# Editing a nanobody against a DUF6968 domain-containing protein

The target was a DUF6968 domain-containing protein from Alphaproteobacteria.

Target sequence: MDDRFVIRRTFNVDGQKVGCRFSRPKAEGQSYFCRYEIEWPEGTSSRRVGGVDEVQALLLAMQTAHTDLLIAREHDGRQVTFDNRQSLGLPVANALRDWDPDNTF

Starting nanobody, numbered sequentially like the target: QVQLQESGGGLVQAGGSLRLSCAASGTIYDEDLLGWYRQAPGKEREFVATITGDGRTHYADSVKGRFTISRDNAKNTVYLQMNSLKPEDTAVYYCAVIKRGRFFGEYWGQGTQVTVSS

The two are predicted to dock like this:
């Protein structure tokens, strides 16, 4: 897979740096797909997220990556921060706002 | 698209129990998050419980030890067993699915009323 990763943020997970990167969205048929990867200490996860255009595909990929990080915090009990903050600065799904109460996004 | 239908709500006396069910139409994958939320009159909708595809659960502090979320993958159904009900549990309860696969999405049921009388 030859994805061009163009956007990156580094999180702290249990005292370790964990990179999260997003590809340039690419058209596939009538949809656009953005790949995101989270470089967990136990192995990199990789997922493609679709949208109706480049903007939506990127935003939804960011929202999906944010959901993964919040699940790691709430279900797996991991300490997840960005720049020493609990808010991770990514779009949050309405159903998950209780897990990111300081999100002004 | 996922369509959700809650059932099992009703009127119950304090200390009683109810079991809510949420039947999902459409495909639910292991990466999807299923949950129960509630909204009391005059309040914002709040998180109650969630379950991952592999069975890991998380609860709001106000319901820990009293409520149990579970799922039956064969029936494509999620449940909320509510024990030791209190009047402050009175609310409309909503089932929700957060799809996390190729297309991220949030899908909500229409809600079922739970009323706990003192």
């Amino acid at each position: 897979m030859d994805d061009r990763f163009v956007i990156r943020r580094t999180f702290n997970v249990d005292g370790q740096k964990v990179g999260c990167r997003f590809s340039r969205p690419k058209a596939e048929g009538q949809s656009y797909f953005c790949r995101y990867e989270i470089e967990w200490p136990e192995g990199t996860s990789s997922r493609r997220v679709g949208g109706v255009d480049e903007v939506q595909a990127l935003l939804l990929a960011m929202q999906t990556a944010h959901t993964d990080l919040l699940i790691a915090r709430e279900h797996d009990g991991r300490q997840v921060t960005f720049d020493n903050r609990q808010s991770l600065g990514l779009p949050v799904a309405n159903a998950l706002r209780d897990w990111d109460p300081d999100n002004t996004f | 698209q996922v369509q959700l239908q809650e059932s099992g709500g009703g009127l119950v006396q304090a200390g009683g129990s109810l079991r809510l069910s949420c039947a999902a139409s459409g495909t639910i994958y292991d990466e999807d998050l299923l949950g129960w939320y509630r909204q009391a009159p005059g309040k914002e909708r709040e998180f109650v419980a969630t379950i991952t595809g592999d069975g890991r659960t998380h609860y709001a502090d106000s319901v820990k030890g009293r409520f149990t979320i579970s799922r039956d993958n064969a029936k494509n159904t999620v449940y909320l067993q509510m024990n030791s009900l209190k009047p402050e549990d009175t609310a409309v309860y909503y089932c929700a699915v957060i799809k996390r696969g190729r297309f991220f999405g949030e899908y909500w049921g229409q809600g079922t009323q739970v009323t706990v009388s003192s």

All structures and effects on binding described here were computed, and none was measured in an experiment.

## Round 1: R56H

Arg56, in the nanobody's CDR2, formed a salt bridge with target Asp76 and a backbone hydrogen bond to target His75. With histidine there, predicted affinity was about the same, and the starting design remained the parent. His56 kept the backbone bond and hydrogen-bonded to Asp76, suggesting that a full positive charge was dispensable.

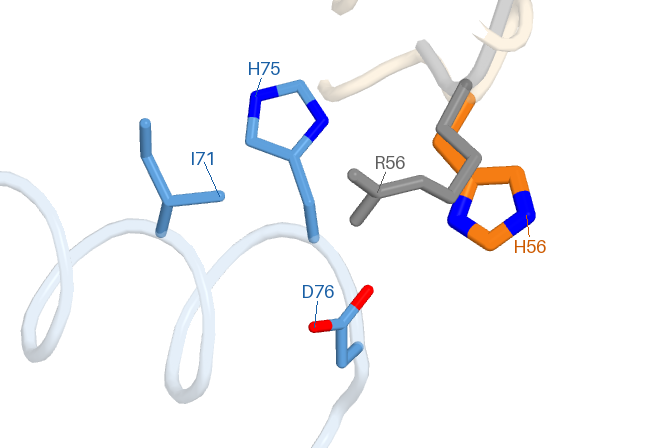
R56H near target Ile71, His75 and Asp76, with the old side chain in gray, the new one in orange and target residues in blue. In every panel, a dashed line is a polar contact in that particular model; a bond that most other predictions lack is treated as absent in the text.

## Round 2: F103R/F104L

In CDR3, Phe103 lay against target Phe33 and Gly50, while Phe104 contacted target Leu60, Gln63, Thr64 and Ala93. The calculation strongly disfavored the pair, which was discarded. No reliable complex emerged. Removing two neighboring rings may have cost too much packing, though the edits could not be judged separately.

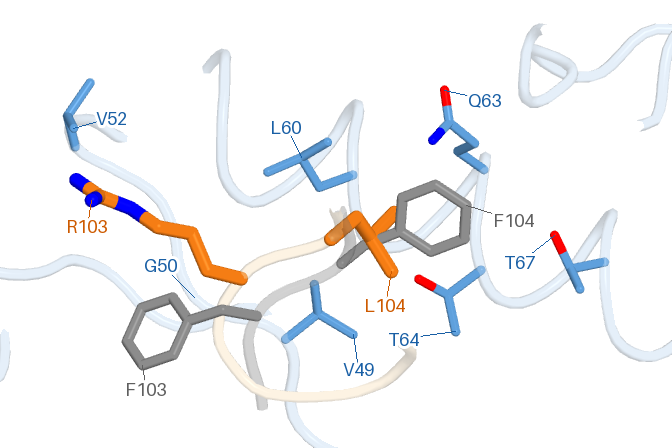
F103R and F104L with target Val49, Gly50, Leu60, Gln63 and Thr64.

## Round 3: E31T/T52N/I98F

Glu31 in CDR1 grazed target Arg47, Thr52 in CDR2 touched target His75, and Ile98 in CDR3 rested on target Ala95 and Leu96. Predicted affinity fell sharply, so the parent stayed. The binding pose became uncertain. Phenylalanine may have crowded position 98, but either of the other edits could also have been responsible.

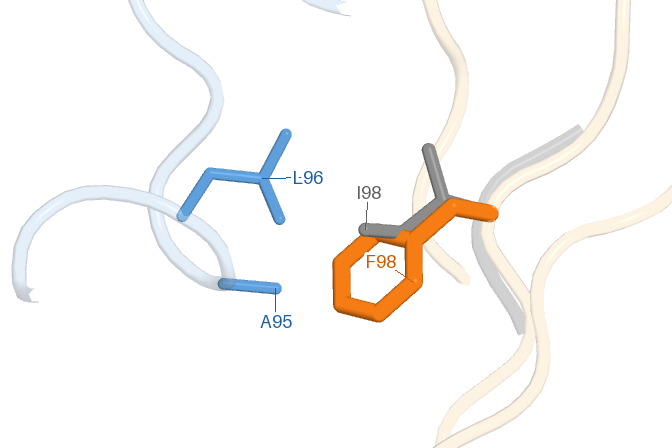
I98F overlaid on the parent's pose, beside target Ala95 and Leu96.

## Round 4: R102I

Arg102 in CDR3 leaned on target Phe33 and made a backbone-to-backbone hydrogen bond with target Gly50, its charge close to the similarly positive target Arg48. The calculation was essentially indifferent to isoleucine, and the edit was not kept. Ile102 preserved the packing and backbone bond without the charge, while nanobody Phe104 lost contact with target Leu60. Any relief from repulsion was apparently too small to register here.

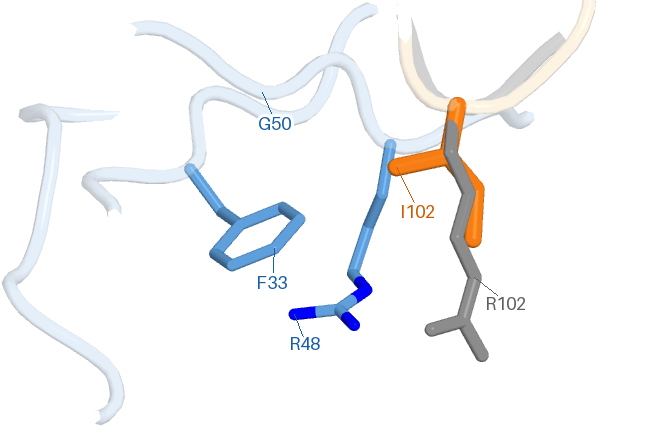
R102I beside target Phe33, Arg48 and Gly50.

## Round 5: I98W/R102I/F104L

These CDR3 edits replaced Ile98 by target Ala95 and Leu96, Arg102 by target Phe33, and Phe104 by target Gln63 and Thr64. Predicted affinity dropped steeply, and the set was rejected. The nanobody could not be placed with confidence. Since R102I had been harmless alone, the bulky tryptophan and the loss of the ring at 104 were the likelier causes.

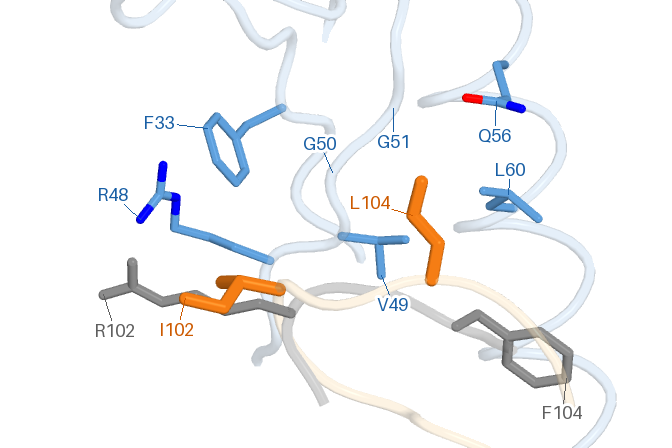
R102I and F104L with target Phe33, Arg48, Val49, Gly50 and Leu60.

## Round 6: R56H/F103W

Histidine again replaced the arginine paired with target Asp76, while tryptophan replaced the phenylalanine lying on target Phe33 and Gly50. Predicted affinity rose, and this design became the parent.

His56 hydrogen-bonded as in round 1, Trp103 kept the same target partners, and nanobody Phe104 lost its contact with target Leu60. Because R56H alone had been neutral, the gain probably came from F103W. Glycine has no side chain, so it leaves a flat stretch of strand that a broader ring may cover better.

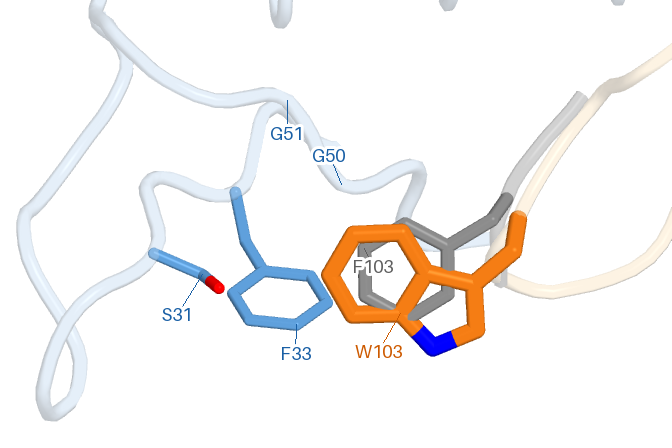
F103W with target Ser31, Phe33, Gly50 and Gly51.

## Round 7: R100W/F104S/E106R

Arg100 in CDR3 formed a salt bridge with target Asp68, lay along target Thr67 and Ile71, and made a backbone hydrogen bond to target Arg47. Phe104 touched target Gln63, Thr64 and Ala93, and Glu106 hydrogen-bonded to the backbone of target Asn94 and Ala95.

The trio was heavily disfavored by the calculation and set aside. No dependable pose was found, plausibly because a salt bridge, a ring and a hydrogen-bond acceptor all disappeared at once.

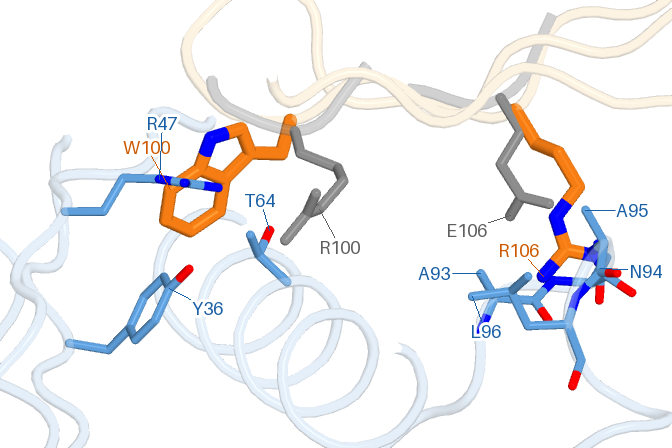
R100W and E106R superimposed on the parent's pose, with target Arg47, Thr64, Ala93, Asn94 and Ala95.

## Round 8: L33M/R100N/W103H

Leu33 in CDR1 contacted target Ile71 and Trp99, Arg100 paired with target Asp68, and Trp103 covered target Phe33 and Gly50. A large fall in predicted affinity left the parent in place. The modelled complex was unreliable. Asparagine cannot form a salt bridge and histidine offers a smaller ring, but this round could not apportion the loss among the edits.

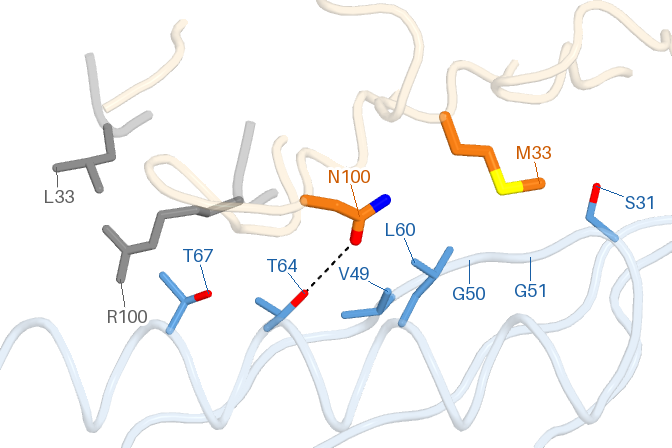
L33M and R100N with target Val49, Gly50, Leu60, Thr64 and Thr67.

## Round 9: W103H

This time only Trp103, the nanobody's ring over target Phe33 and Gly50, was changed. The calculation strongly disfavored histidine, and tryptophan stayed. Even this single edit left no credible pose, so it could have accounted for round 8 by itself. Aromatic character alone seemed insufficient: phenylalanine and tryptophan are larger and more hydrophobic than histidine, which probably suited this surface better.

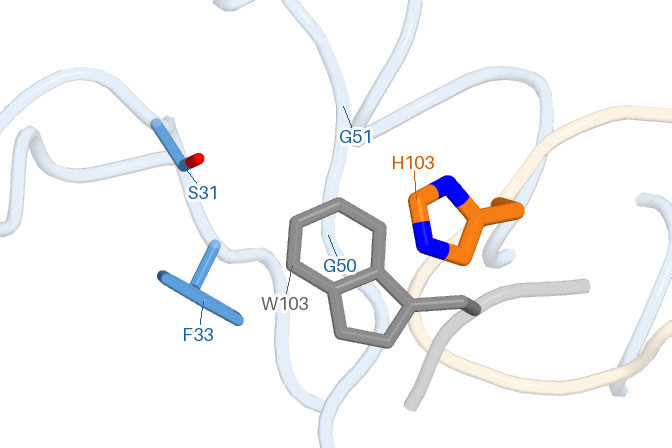
W103H with target Ser31, Phe33, Gly50 and Gly51.

## Round 10: T50F

Thr50 in CDR2 hydrogen-bonded to target His75 and sat against target Trp99. Predicted affinity plunged with phenylalanine, which was not carried forward. The prediction gave no trustworthy arrangement of the two proteins. Phenylalanine lacks threonine's hydroxyl and is much larger, so it probably both broke the bond and crowded the target's rings.

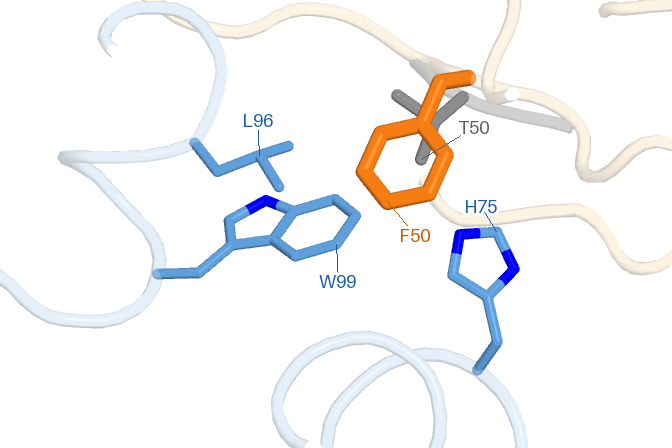
T50F placed on the parent's pose, with target His75, Leu96 and Trp99.

## Round 11: E31K/W103T/F104Y

Glu31 only brushed target Arg47, whereas Trp103 rested on target Phe33 and Gly50, and Phe104 on target Gln63, Thr64 and Ala93. The combination was strongly disfavored by the calculation and dropped. Its pose was unresolved. Given round 9, shrinking position 103 to threonine was a plausible cause, although lysine near Arg47 or tyrosine at 104 might have contributed.

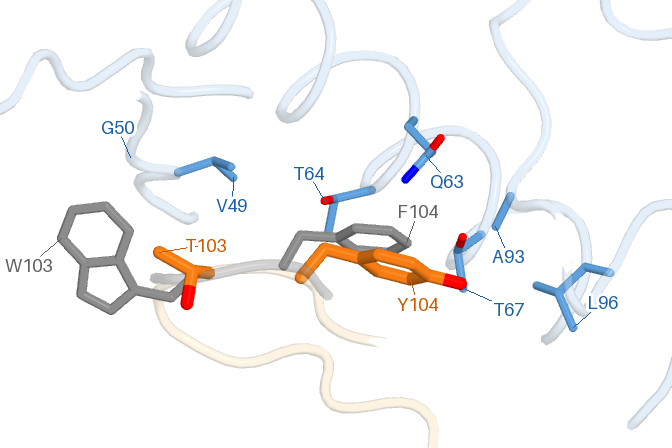
W103T and F104Y with target Gly50, Gln63, Thr64, Thr67 and Ala93.

## Round 12: R100L

Leucine alone replaced Arg100, which ran past target Thr67 and Ile71 and paired with target Asp68. Predicted affinity fell a long way, and the parent kept its arginine. No convincing complex was obtained. Leucine can supply nonpolar packing but cannot balance an acidic partner, suggesting that arginine's charge and reach mattered, even with target Arg47 nearby.

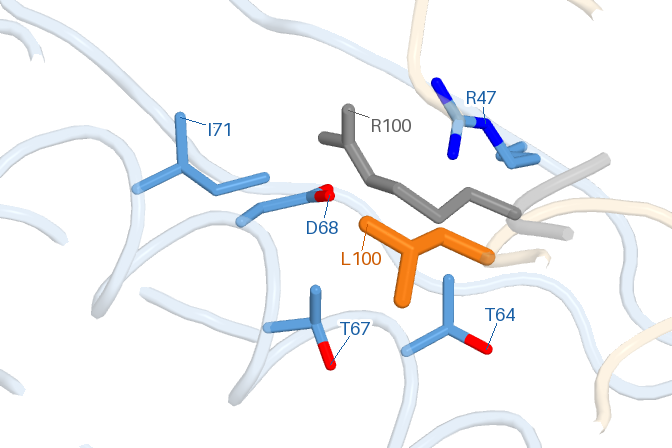
R100L mapped onto the parent's pose, with target Arg47, Thr67, Asp68 and Ile71.

## Round 13: R102I

The edit from round 4 returned on a parent carrying His56 and Trp103. Arg102 still touched target Phe33, bonded to the Gly50 backbone and sat near target Arg48. This time the calculation favored isoleucine, giving a new parent.

Ile102 kept the packing and the backbone bond while removing the like-charge pairing. It had done the same in round 4, so the contacts did not explain the different outcome. The neighboring Trp103 may have made the setting more suitable for a compact hydrophobic residue.

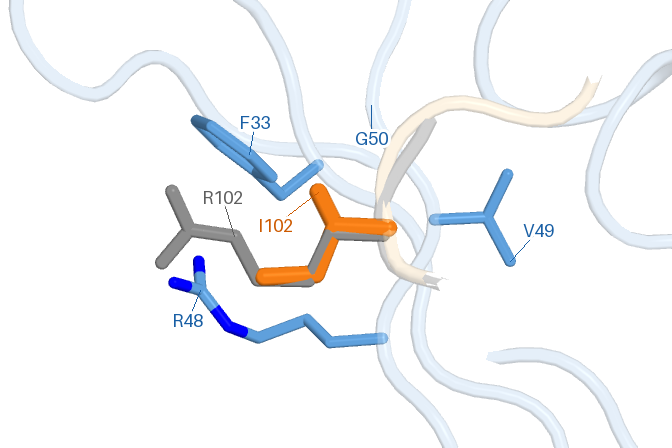
R102I with target Phe33, Arg48, Val49 and Gly50.

## Round 14: L33K/R100L/F104Y

Nanobody Leu33 lay against target Ile71 and Trp99, Arg100 held the salt bridge to target Asp68, and Phe104 sat by target Gln63, Thr64 and Ala93. Predicted affinity was far lower, and none of the edits was retained. The pose was again uncertain. R100L had produced such a loss alone, so little could be inferred about the other two edits.

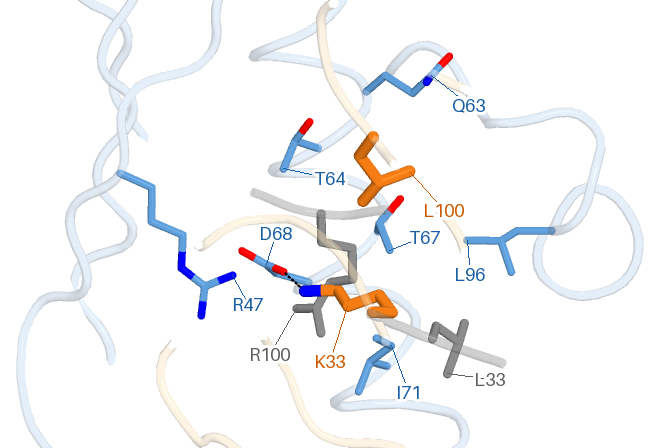
L33K and R100L with target Arg47, Thr67, Asp68, Ile71 and Leu96.

## Round 15: T52I

Thr52 in CDR2 rested against target His75 without hydrogen-bonding to it. With isoleucine, predicted affinity rose, and the edit joined the parent. Ile52 kept that contact and also reached target Ile71, which nanobody Leu33 no longer touched. Isoleucine is branched like threonine but longer and nonpolar, which likely let it fit this face of the helix more closely.

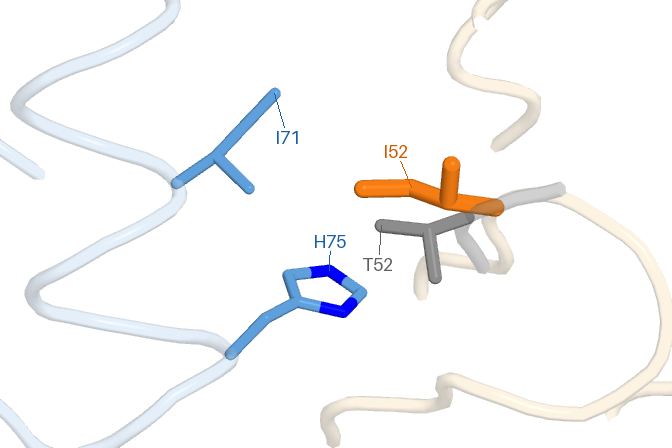
T52I beside target Ile71 and His75.

## Round 16: T57N/I98V/F104Y

Thr57 in CDR2 made only glancing contact with target His75. Ile98 rested on target Ala95 and Leu96, and Phe104 now lay on just target Gln63 and Thr64. The calculation favored the set, and all three edits were kept.

Asn57 remained marginal, and the smaller Val98 only skimmed Ala95. Tyr104 added packing on target Thr67 and Ala93 and a hydrogen bond to Thr67, while framework Trp108 gained contact with target Asn94. Tyrosine's new bond was an appealing explanation, but no variant isolated it. The losses in rounds 11 and 14 probably reflected the edits that accompanied F104Y there.

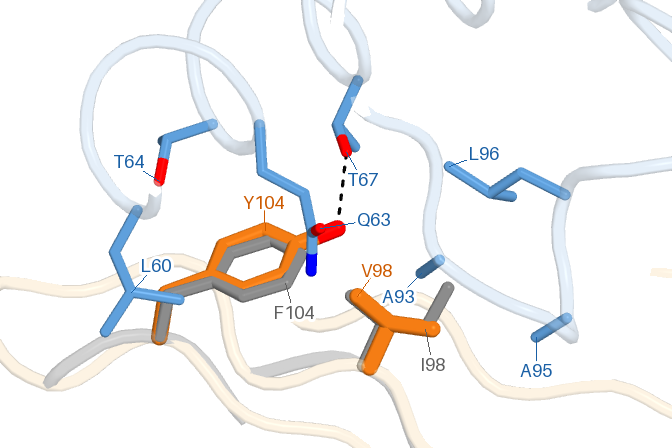
I98V and F104Y with target Gln63, Thr64, Thr67, Ala93, Ala95 and Leu96.

## The final design

The best design came from round 16 and carried T52I/R56H/T57N/I98V/R102I/F103W/F104Y. Its predicted affinity was far above that of the start, and its interface was modelled with confidence.

Final sequence: QVQLQESGGGLVQAGGSLRLSCAASGTIYDEDLLGWYRQAPGKEREFVATIIGDGHNHYADSVKGRFTISRDNAKNTVYLQMNSLKPEDTAVYYCAVVKRGIWYGEYWGQGTQVTVSS

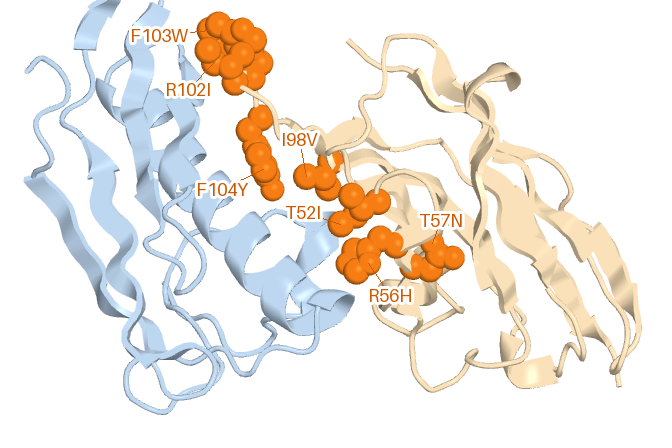
The final complex, with the target in pale blue, the nanobody in pale orange and side chains that differ from the start as orange spheres.

## What the predictions favor against this target

In CDR3, the predictions favored arginine at 100 to pair with target Asp68 and a large hydrophobic ring at 103, preferably tryptophan, over target Phe33 and Gly50. Alongside that tryptophan, they preferred isoleucine at 102, which kept the backbone bond to Gly50 and packed on target Phe33, Arg48 and Val49. Position 104 held a ring in every favored design, finally a tyrosine bonded to target Thr67.

In CDR2, they favored small, polar threonine at 50 and nonpolar isoleucine at 52, both beside target His75. Position 56 accepted either arginine or histidine as a partner for target Asp76.

Other nanobody contacts persisted without being tested individually: Leu33, Phe47 and His58 on target Trp99, His58 bonded to target Glu74, and Tyr37, Glu106 and Trp108 along target Ala93 to Ala95.

The clearest things to avoid, according to the calculation, were a bulky ring at 50, loss of the arginine at 100 and a small polar side chain at 103. Large aromatics at 98 and nonaromatic residues at 104 were also suspect, though they appeared only in combination with other edits.